The target is 5-carboxymethyl-2-hydroxymuconate isomerase from Bacteroidota, possibly a single domain of it. The site is mostly loops, including the N-terminus, with some helix and strand, and it carries several basic side chains.

Target sequence: MPHITLECSNNIEADFKAIFQTLADELVATGHIPRLGVKCRAVPSSDHFIIDGNPDYKMVNLLIRLREGRSLEVRKELSEIGMKVLQKYFEKEINAKEIILSTEIKELIVGLDLTKNAVR

The binder is a 122-residue nanobody, numbered sequentially along the chain.

Starting sequence: QVQLVESGGGLVQAGGSLRLSCAASGRTDDTFGMAWFRRAPGKEREFVAAIDFDGGRLYYTDSVKGRFTISRDHAKNTVSLQMNSLRPEDTAVYYCAAGFSEYFGDEKFDSWGQGTRVTVSA

The two are predicted to dock like this:
């Protein structure tokens, strides 16, 4: 574990592979995230509505789902790293005043999250 | 592979303390957790303590709870076992192990150290 999901409006254009590499490297470097468990995906919405429906507005939400056991302080650190990475990659959209960025951490209950990792 | 080297074993009197260390090298990113096992003379290897790298959960066998503490230094790729209030029955060769299962309860430890000897005299 974790599952790292970028939920975004379908008008986002980004190098998701680069974003995911940076997220994985920085999260793993904390010592609180195992490299072998990192799973990233981007999920564009088929429809979206932001504030007043202006079609130029964009959103990106980083959802990190991870197994419970980490302190609140650790989860805050991981969330802040996520936000820093998003701000780096979406600086143009921030400067254009056209984007909402968010991060959230969700804990999975030990024993209820089952994963067969057969990648290596 | 992950290579594991234990250190810190020795001779100690009952009631004393020792700190074991396990240094990991090689493919250290390929582990979900590390554990300590021990083998007393004439007995099978038994579980002592573990740390799950996915959330930092700690596990101890009942006979060492409150006396032994497992800890991790991620930056040094090192896991330690602080052993306090040692008893003669703690005498064993202590082995470090690393697991590749995403679930620590799957208990597949594919990498093992050579062991470090702990002797607790009465």
């Amino acid at each position: 574990m974790p599952h790292i999901t970028l939920e975004c409006s379908n008008n986002i254009e980004a190098d998701f592979k680069a974003i995911f590499q940076t997220l994985a490297d920085e999260l793993v470097a904390t010592g609180h995230i195992p490299r072998l468990g990192v799973k990233c995906r981007a999920v564009p919405s088929s429809d979206h509505f932001i504030i007043d429906g202006n079609p130029d507005y964009k959103m990106v939400n980083l959802l990190i789902r991870l197994r419970e056991g980490r302190s609140l302080e650790v989860r805050k650190e991981l969330s802040e790293i996520g936000m820093k990475v998003l701000q780096k990659y979406f600086e143009k959209e921030i400067n254009a005043k056209e984007i909402i960025l968010s991060t959230e951490i969700k804990e999975l209950i030990v024993g209820l999250d089952l994963t067969k990792n057969a990648v290596r | 592979q992950v290579q594991l080297v234990e250190s810190g074993g020795g001779l100690v009197q009952a009631g004393g303390s020792l700190r074991l260390s396990c240094a990991a090298s090689g493919r250290t990113d390929d582990t979900f957790g590390m554990a300590w096992f021990r083998r007393a003379p004439g007995k099978e290897r038994e579980f002592v303590a573990a740390i799950d790298f996915d959330g930092g959960r700690l596990y101890y066998t009942d006979s060492v709870k409150g006396r032994f503490t497992i800890s991790r230094d991620h930056a040094k790729n090192t896991v330690s076992l602080q052993m306090n209030s040692l008893r003669p029955e703690d005498t064993a060769v202590y082995y470090c192990a690393a697991g590749f299962s995403e679930y620590f309860g799957d208990e597949k430890f594919d990498s093992w150290g050579q062991g470090t000897r702990v002797t607790v005299s009465a």

All structures and binding effects described here are computed, and none is measured. Each mutant is made from and compared with the baseline, the best design so far.

F32V shrinks the binder's CDR1 Phe32, which rests against target Pro34, Leu36 and Gly37. Compared with the starting baseline, it produces looser predicted binding. The mutant has no reliable pose, but valine is probably too short to cover this nonpolar patch.

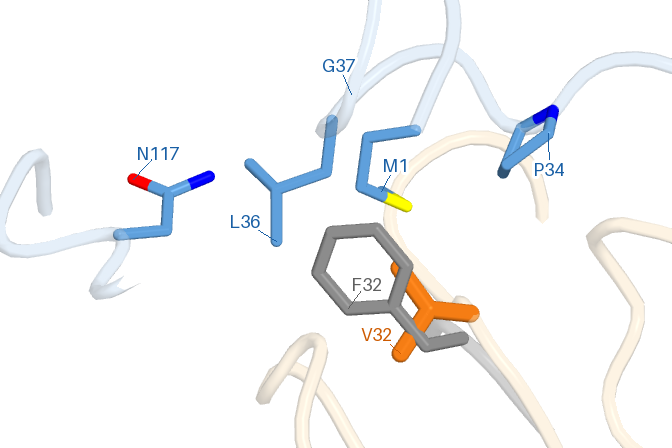
F32V, with the old side chain gray, the new one orange, and target residues including Pro34, Leu36 and Gly37 blue. Each close-up shows one of several predicted models, with close polar atoms joined by dashes; the description keeps to bonds found in a majority of the models.

Y103E replaces the CDR3 tyrosine lying against target Leu114 and Thr115. With Y103E, the binder is predicted to grip the target far better. Glu103 still touches Leu114 and hydrogen-bonds to the Thr115 backbone. Elsewhere, binder Gly55 gains a backbone-to-backbone hydrogen bond with target Arg70, and binder Glu102 settles against target Asn117. The new bonds and an added negative charge near a basic site plausibly both help. This mutant becomes the baseline.

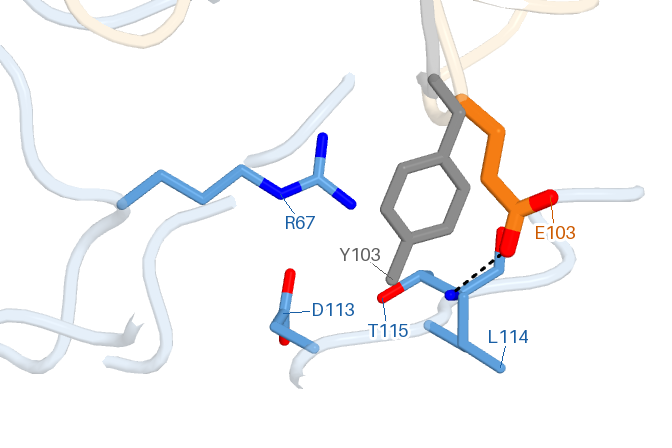
Y103E beside target Arg67, Leu114 and Thr115.

G55S adds a small side chain to CDR2 Gly55, whose backbone bonds to that of target Arg70. The takeaway is that predicted binding deteriorates. Ser55 keeps the bond, while binder Asp54 gains a backbone hydrogen bond to Arg70 and loses its packing against target Arg67. A side chain here may shift the loop unfavorably.

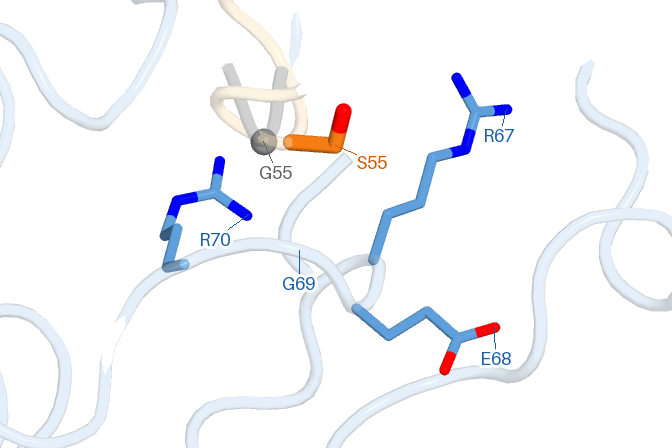
G55S beside target Arg67, Glu68, Gly69 and Arg70.

E103M puts methionine in place of the glutamate that touches target Leu114 and bonds to the Thr115 backbone. The computed outcome is a binder likely looser than the baseline. Met103 makes no lasting contact, and the bond from binder Gly55 to target Arg70 disappears. Binder Glu102 trades its salt bridge with target Lys39 for one with Arg67 and stops packing against Asn117. Glu103 thus seems to help position its neighbors.

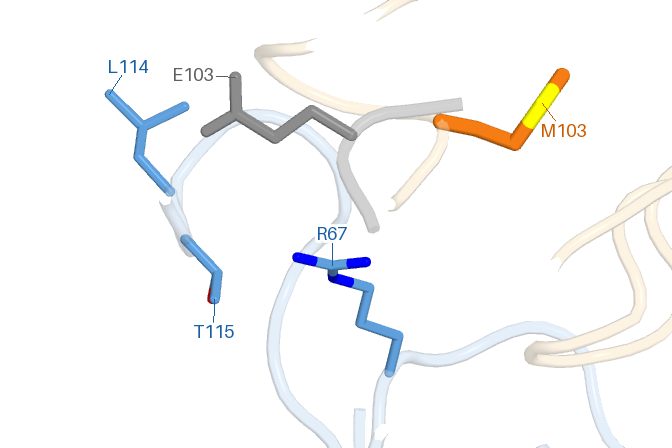
E103M beside target Arg67, Leu114 and Thr115.

E102R reverses the charge of CDR3 Glu102, which forms a salt bridge with target Lys39, hydrogen-bonds to Asn117 and the Met1 backbone, and lies against Thr115 and Asn117. Its own backbone bonds to target Arg67. Swapping in arginine is expected to leave a far weaker binder. No dependable pose emerges; a long cation probably fits poorly beside Lys39.

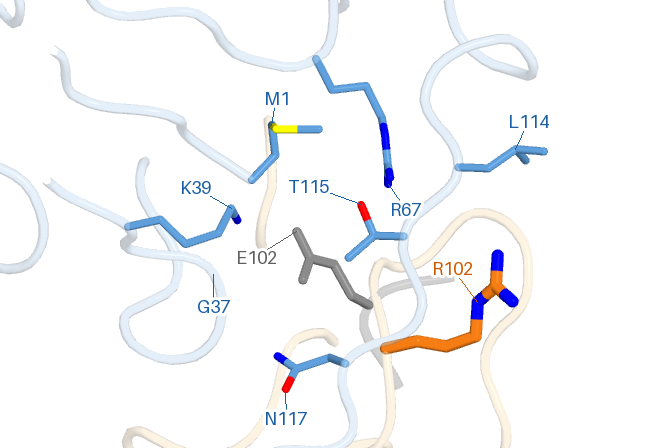
E102R among target Met1, Lys39, Arg67 and Asn117.

G55N places an amide side chain where glycine bonds to the target Arg70 backbone. Relative to the baseline, it produces looser modelled binding. Asn55 loses that bond and only grazes target Arg67 through Arg70. Binder Asp54 changes contacts just as it does with serine, again suggesting a displaced loop.

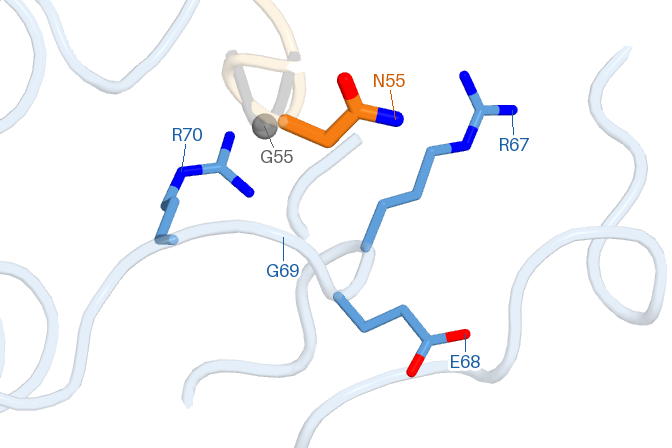
G55N beside target Arg67, Glu68, Gly69 and Arg70.

D54Y replaces CDR2 Asp54, which forms salt bridges with target Arg67 and Arg70, bonds to the Met1 backbone, and nestles against Met1, Pro34 and Arg67. With D54Y, the predicted grip is far worse. The mutant cannot be placed with confidence. A neutral ring cannot form those salt bridges, and its bulk may add to the cost.

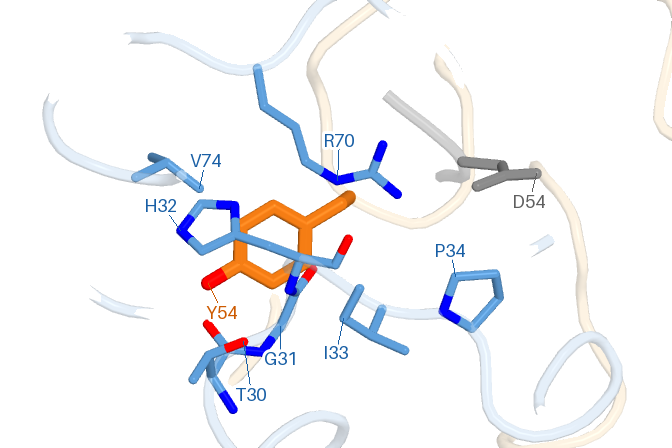
D54Y laid onto the baseline pose, near target His32, Pro34 and Arg70.

E103K puts a positive charge where Glu103 meets target Leu114 and the Thr115 backbone. Here, computed binding deteriorates sharply, and the pose is uncertain. Glutamate ranks above tyrosine, methionine and lysine, which fits a preference for negative charge near this basic surface, although Glu103 shows no salt bridge of its own.

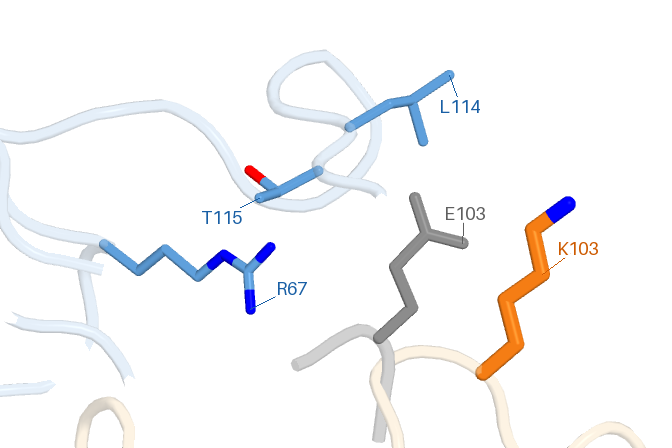
E103K laid onto the baseline pose, near target Arg67, Leu114 and Thr115.

F32V returns, now on the baseline carrying Y103E, and again removes the ring from target Pro34, Leu36 and Gly37. The prediction is a binder far looser than the baseline, with no trustworthy pose. The CDR3 substitution apparently cannot make up for the missing aromatic contact.

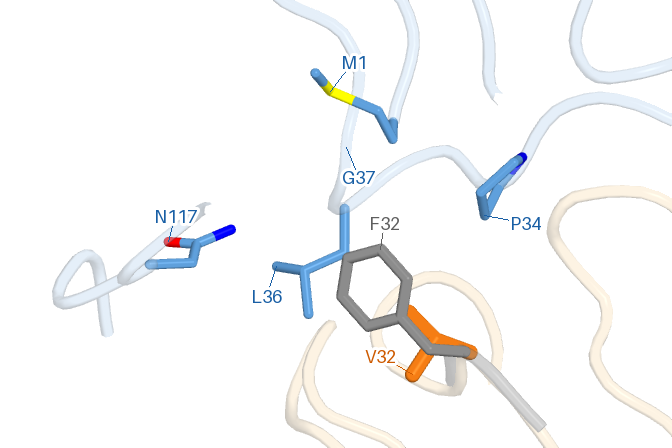
F32V beside target Pro34, Leu36 and Gly37.

R57N shortens CDR2 Arg57, which bonds to the backbone of target Glu68 and leans on Val110. Swapping in asparagine leaves a weaker predicted binder. Asn57 only brushes Glu68, so arginine's length is probably what lets it reach both partners.

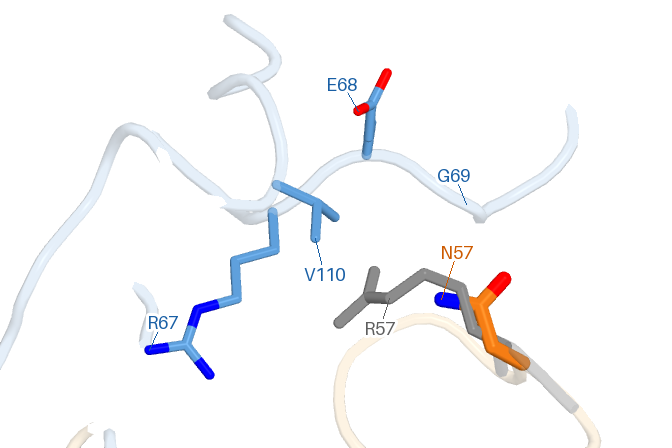
R57N beside target Glu68 and Val110.

E102L sets a branched hydrocarbon where glutamate engages target Lys39, Asn117 and the Met1 backbone. Against the baseline, it produces far looser predicted binding. No reliable pose is found, and leucine would presumably leave those polar groups without a partner.

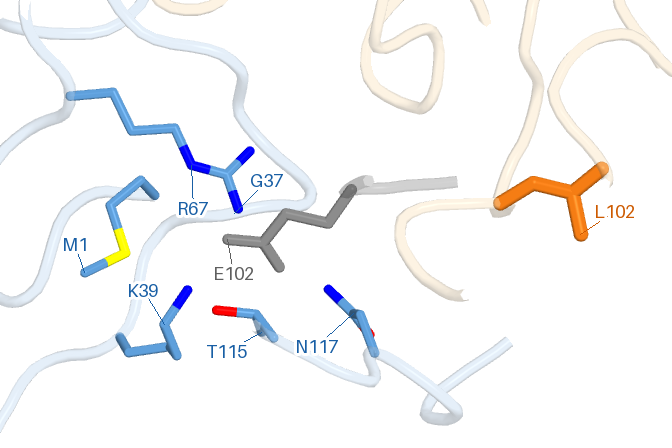
E102L laid onto the baseline pose, near target Met1, Lys39 and Asn117.

E102M offers a flexible, uncharged chain in place of the same glutamate, the partner of target Lys39 and Asn117. With E102M, the binder is modelled to grip far worse. Its placement is unresolved, but similar length seems to be no substitute for the carboxylate.

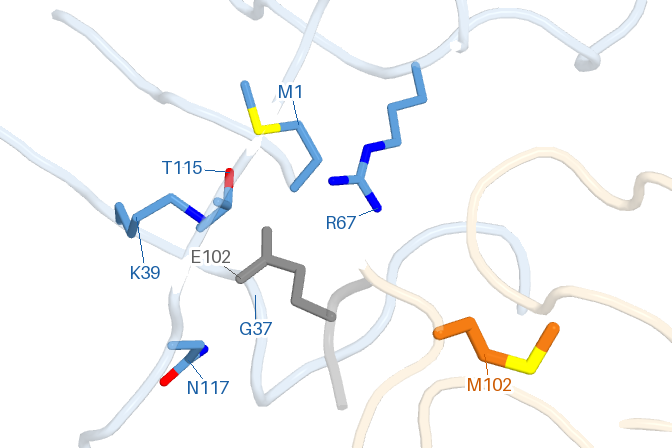
E102M laid onto the baseline pose, near target Lys39, Thr115 and Asn117.

E102A trims to a methyl group the side chain that reaches target Met1, Lys39 and Asn117. The takeaway is a steep drop in predicted binding, again without a dependable pose. Since alanine is unlikely to crowd anything, the loss of glutamate's interactions appears costly in itself.

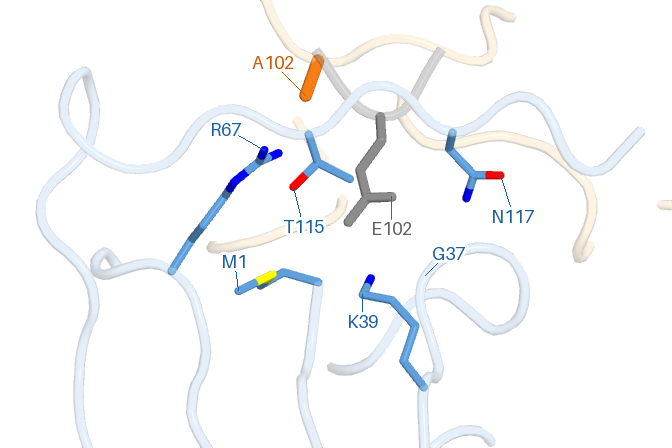
E102A laid onto the baseline pose, near target Met1, Lys39 and Asn117.

D29L replaces CDR1 Asp29, which lies against target Arg35 and forms a salt bridge with it. The computed outcome is a binder likely far looser than the baseline. There is no reliable pose to inspect, though the lost charge pair is a plausible cause.

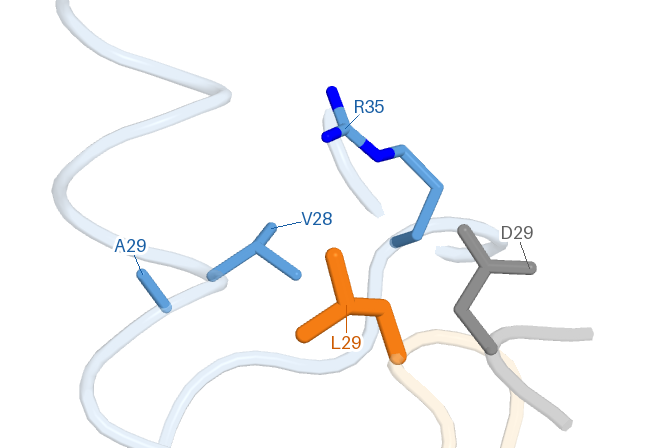
D29L beside target Val28, Ala29 and Arg35.

E102H brings a polar ring to the position where glutamate bonds to target Met1, Lys39 and Asn117. Swapping in histidine is predicted to leave a much weaker binder, with an uncertain pose. Histidine can form hydrogen bonds but lacks negative charge, which probably matters beside Lys39.

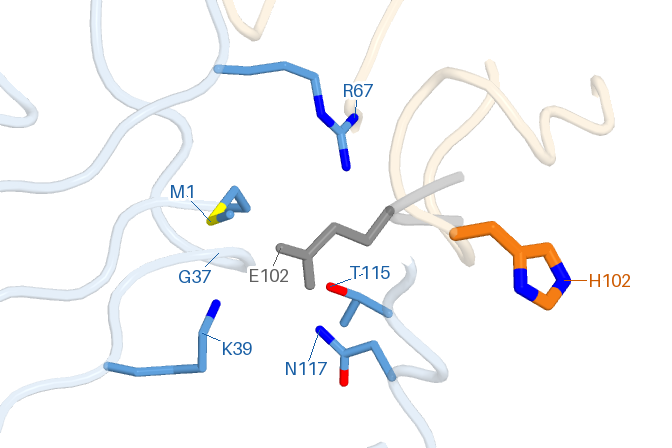
E102H among target Met1, Lys39, Arg67 and Asn117.

G55W puts the largest side chain on the glycine that bonds to the target Arg70 backbone. Compared with the baseline, it produces looser computed binding. Trp55 presses against target Arg67, Glu68, Ile109 and Val110 but loses glycine's bond. Binder Asp54 gains a backbone bond to Arg70, while framework Arg72 loses its bond to the backbone of target Gly31. Small, polar and bulky replacements all rank below glycine, suggesting that the loop depends on its backbone freedom.

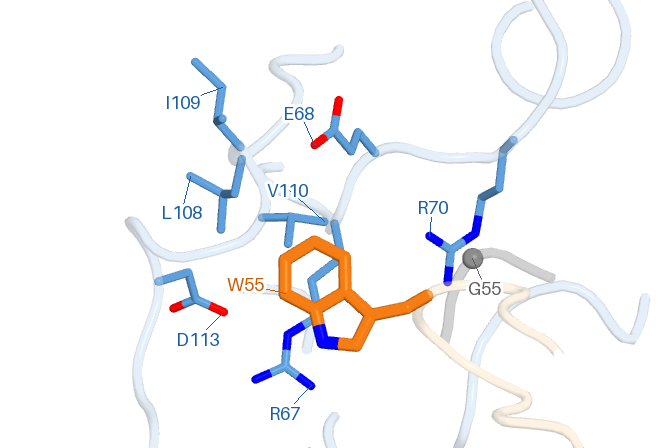
G55W beside target Arg67, Glu68, Ile109 and Val110.

D30E adds one methylene to CDR1 Asp30, which forms a salt bridge with target Arg120. With D30E, the binder is predicted to grip the target better. Glu30 keeps the bridge and also rests against target Leu36. Binder Asp29 gains contact with target Val28 and a backbone-to-backbone bond with Arg35, and framework His74 bonds to the backbone of target Ala29. The extra reach may let CDR1 settle more closely while preserving the charge pair. This substitution is kept.

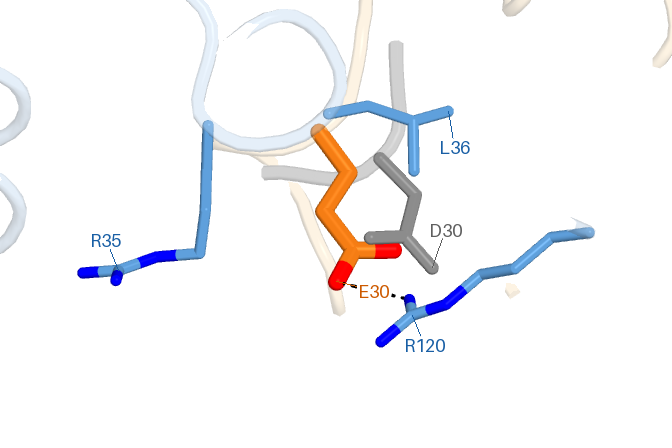
D30E beside target Arg35, Leu36 and Arg120.

The best design overall is D30E+Y103E. It is predicted to bind far better than the start, with moderate confidence in the modelled interface.

Final sequence: QVQLVESGGGLVQAGGSLRLSCAASGRTDETFGMAWFRRAPGKEREFVAAIDFDGGRLYYTDSVKGRFTISRDHAKNTVSLQMNSLRPEDTAVYYCAAGFSEEFGDEKFDSWGQGTRVTVSA

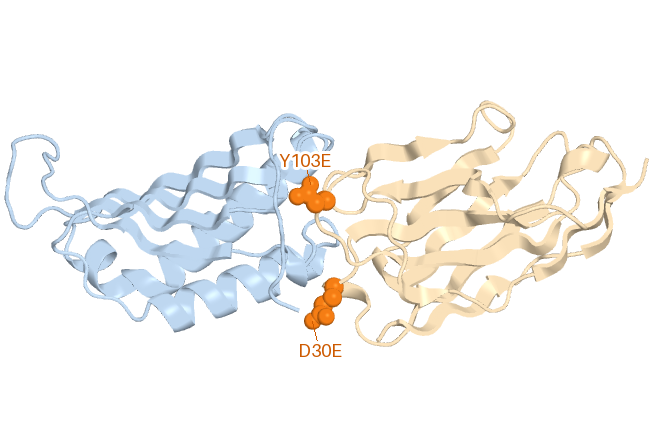
The whole final complex, with the target pale blue, the binder pale orange, and the D30E+Y103E side chains as orange spheres.

The predictions favor a binder that meets this basic site with acidic side chains from all three CDRs. Binder Asp29 pairs with target Arg35, Glu30 with Arg120, Asp54 with Arg67 and Arg70, and Glu102 with Lys39. Glutamate is preferred over aspartate at binder position 30, and over the other residues tried at 103, where it bonds to the target Thr115 backbone. Around these charges, the models favor aromatic Phe32 on the target's Pro34, Leu36 and Gly37 patch, glycine at 55 against the target Arg70 backbone, and a long Arg57 reaching target Glu68 and Val110.

The largest predicted losses come from removing the acid at binder position 29, 54 or 102, putting lysine at 103, or shrinking Phe32. Shortening Arg57, putting methionine at 103 and adding a side chain at 55 are also best avoided, even when, as with tryptophan at 55, the new residue touches more of the target.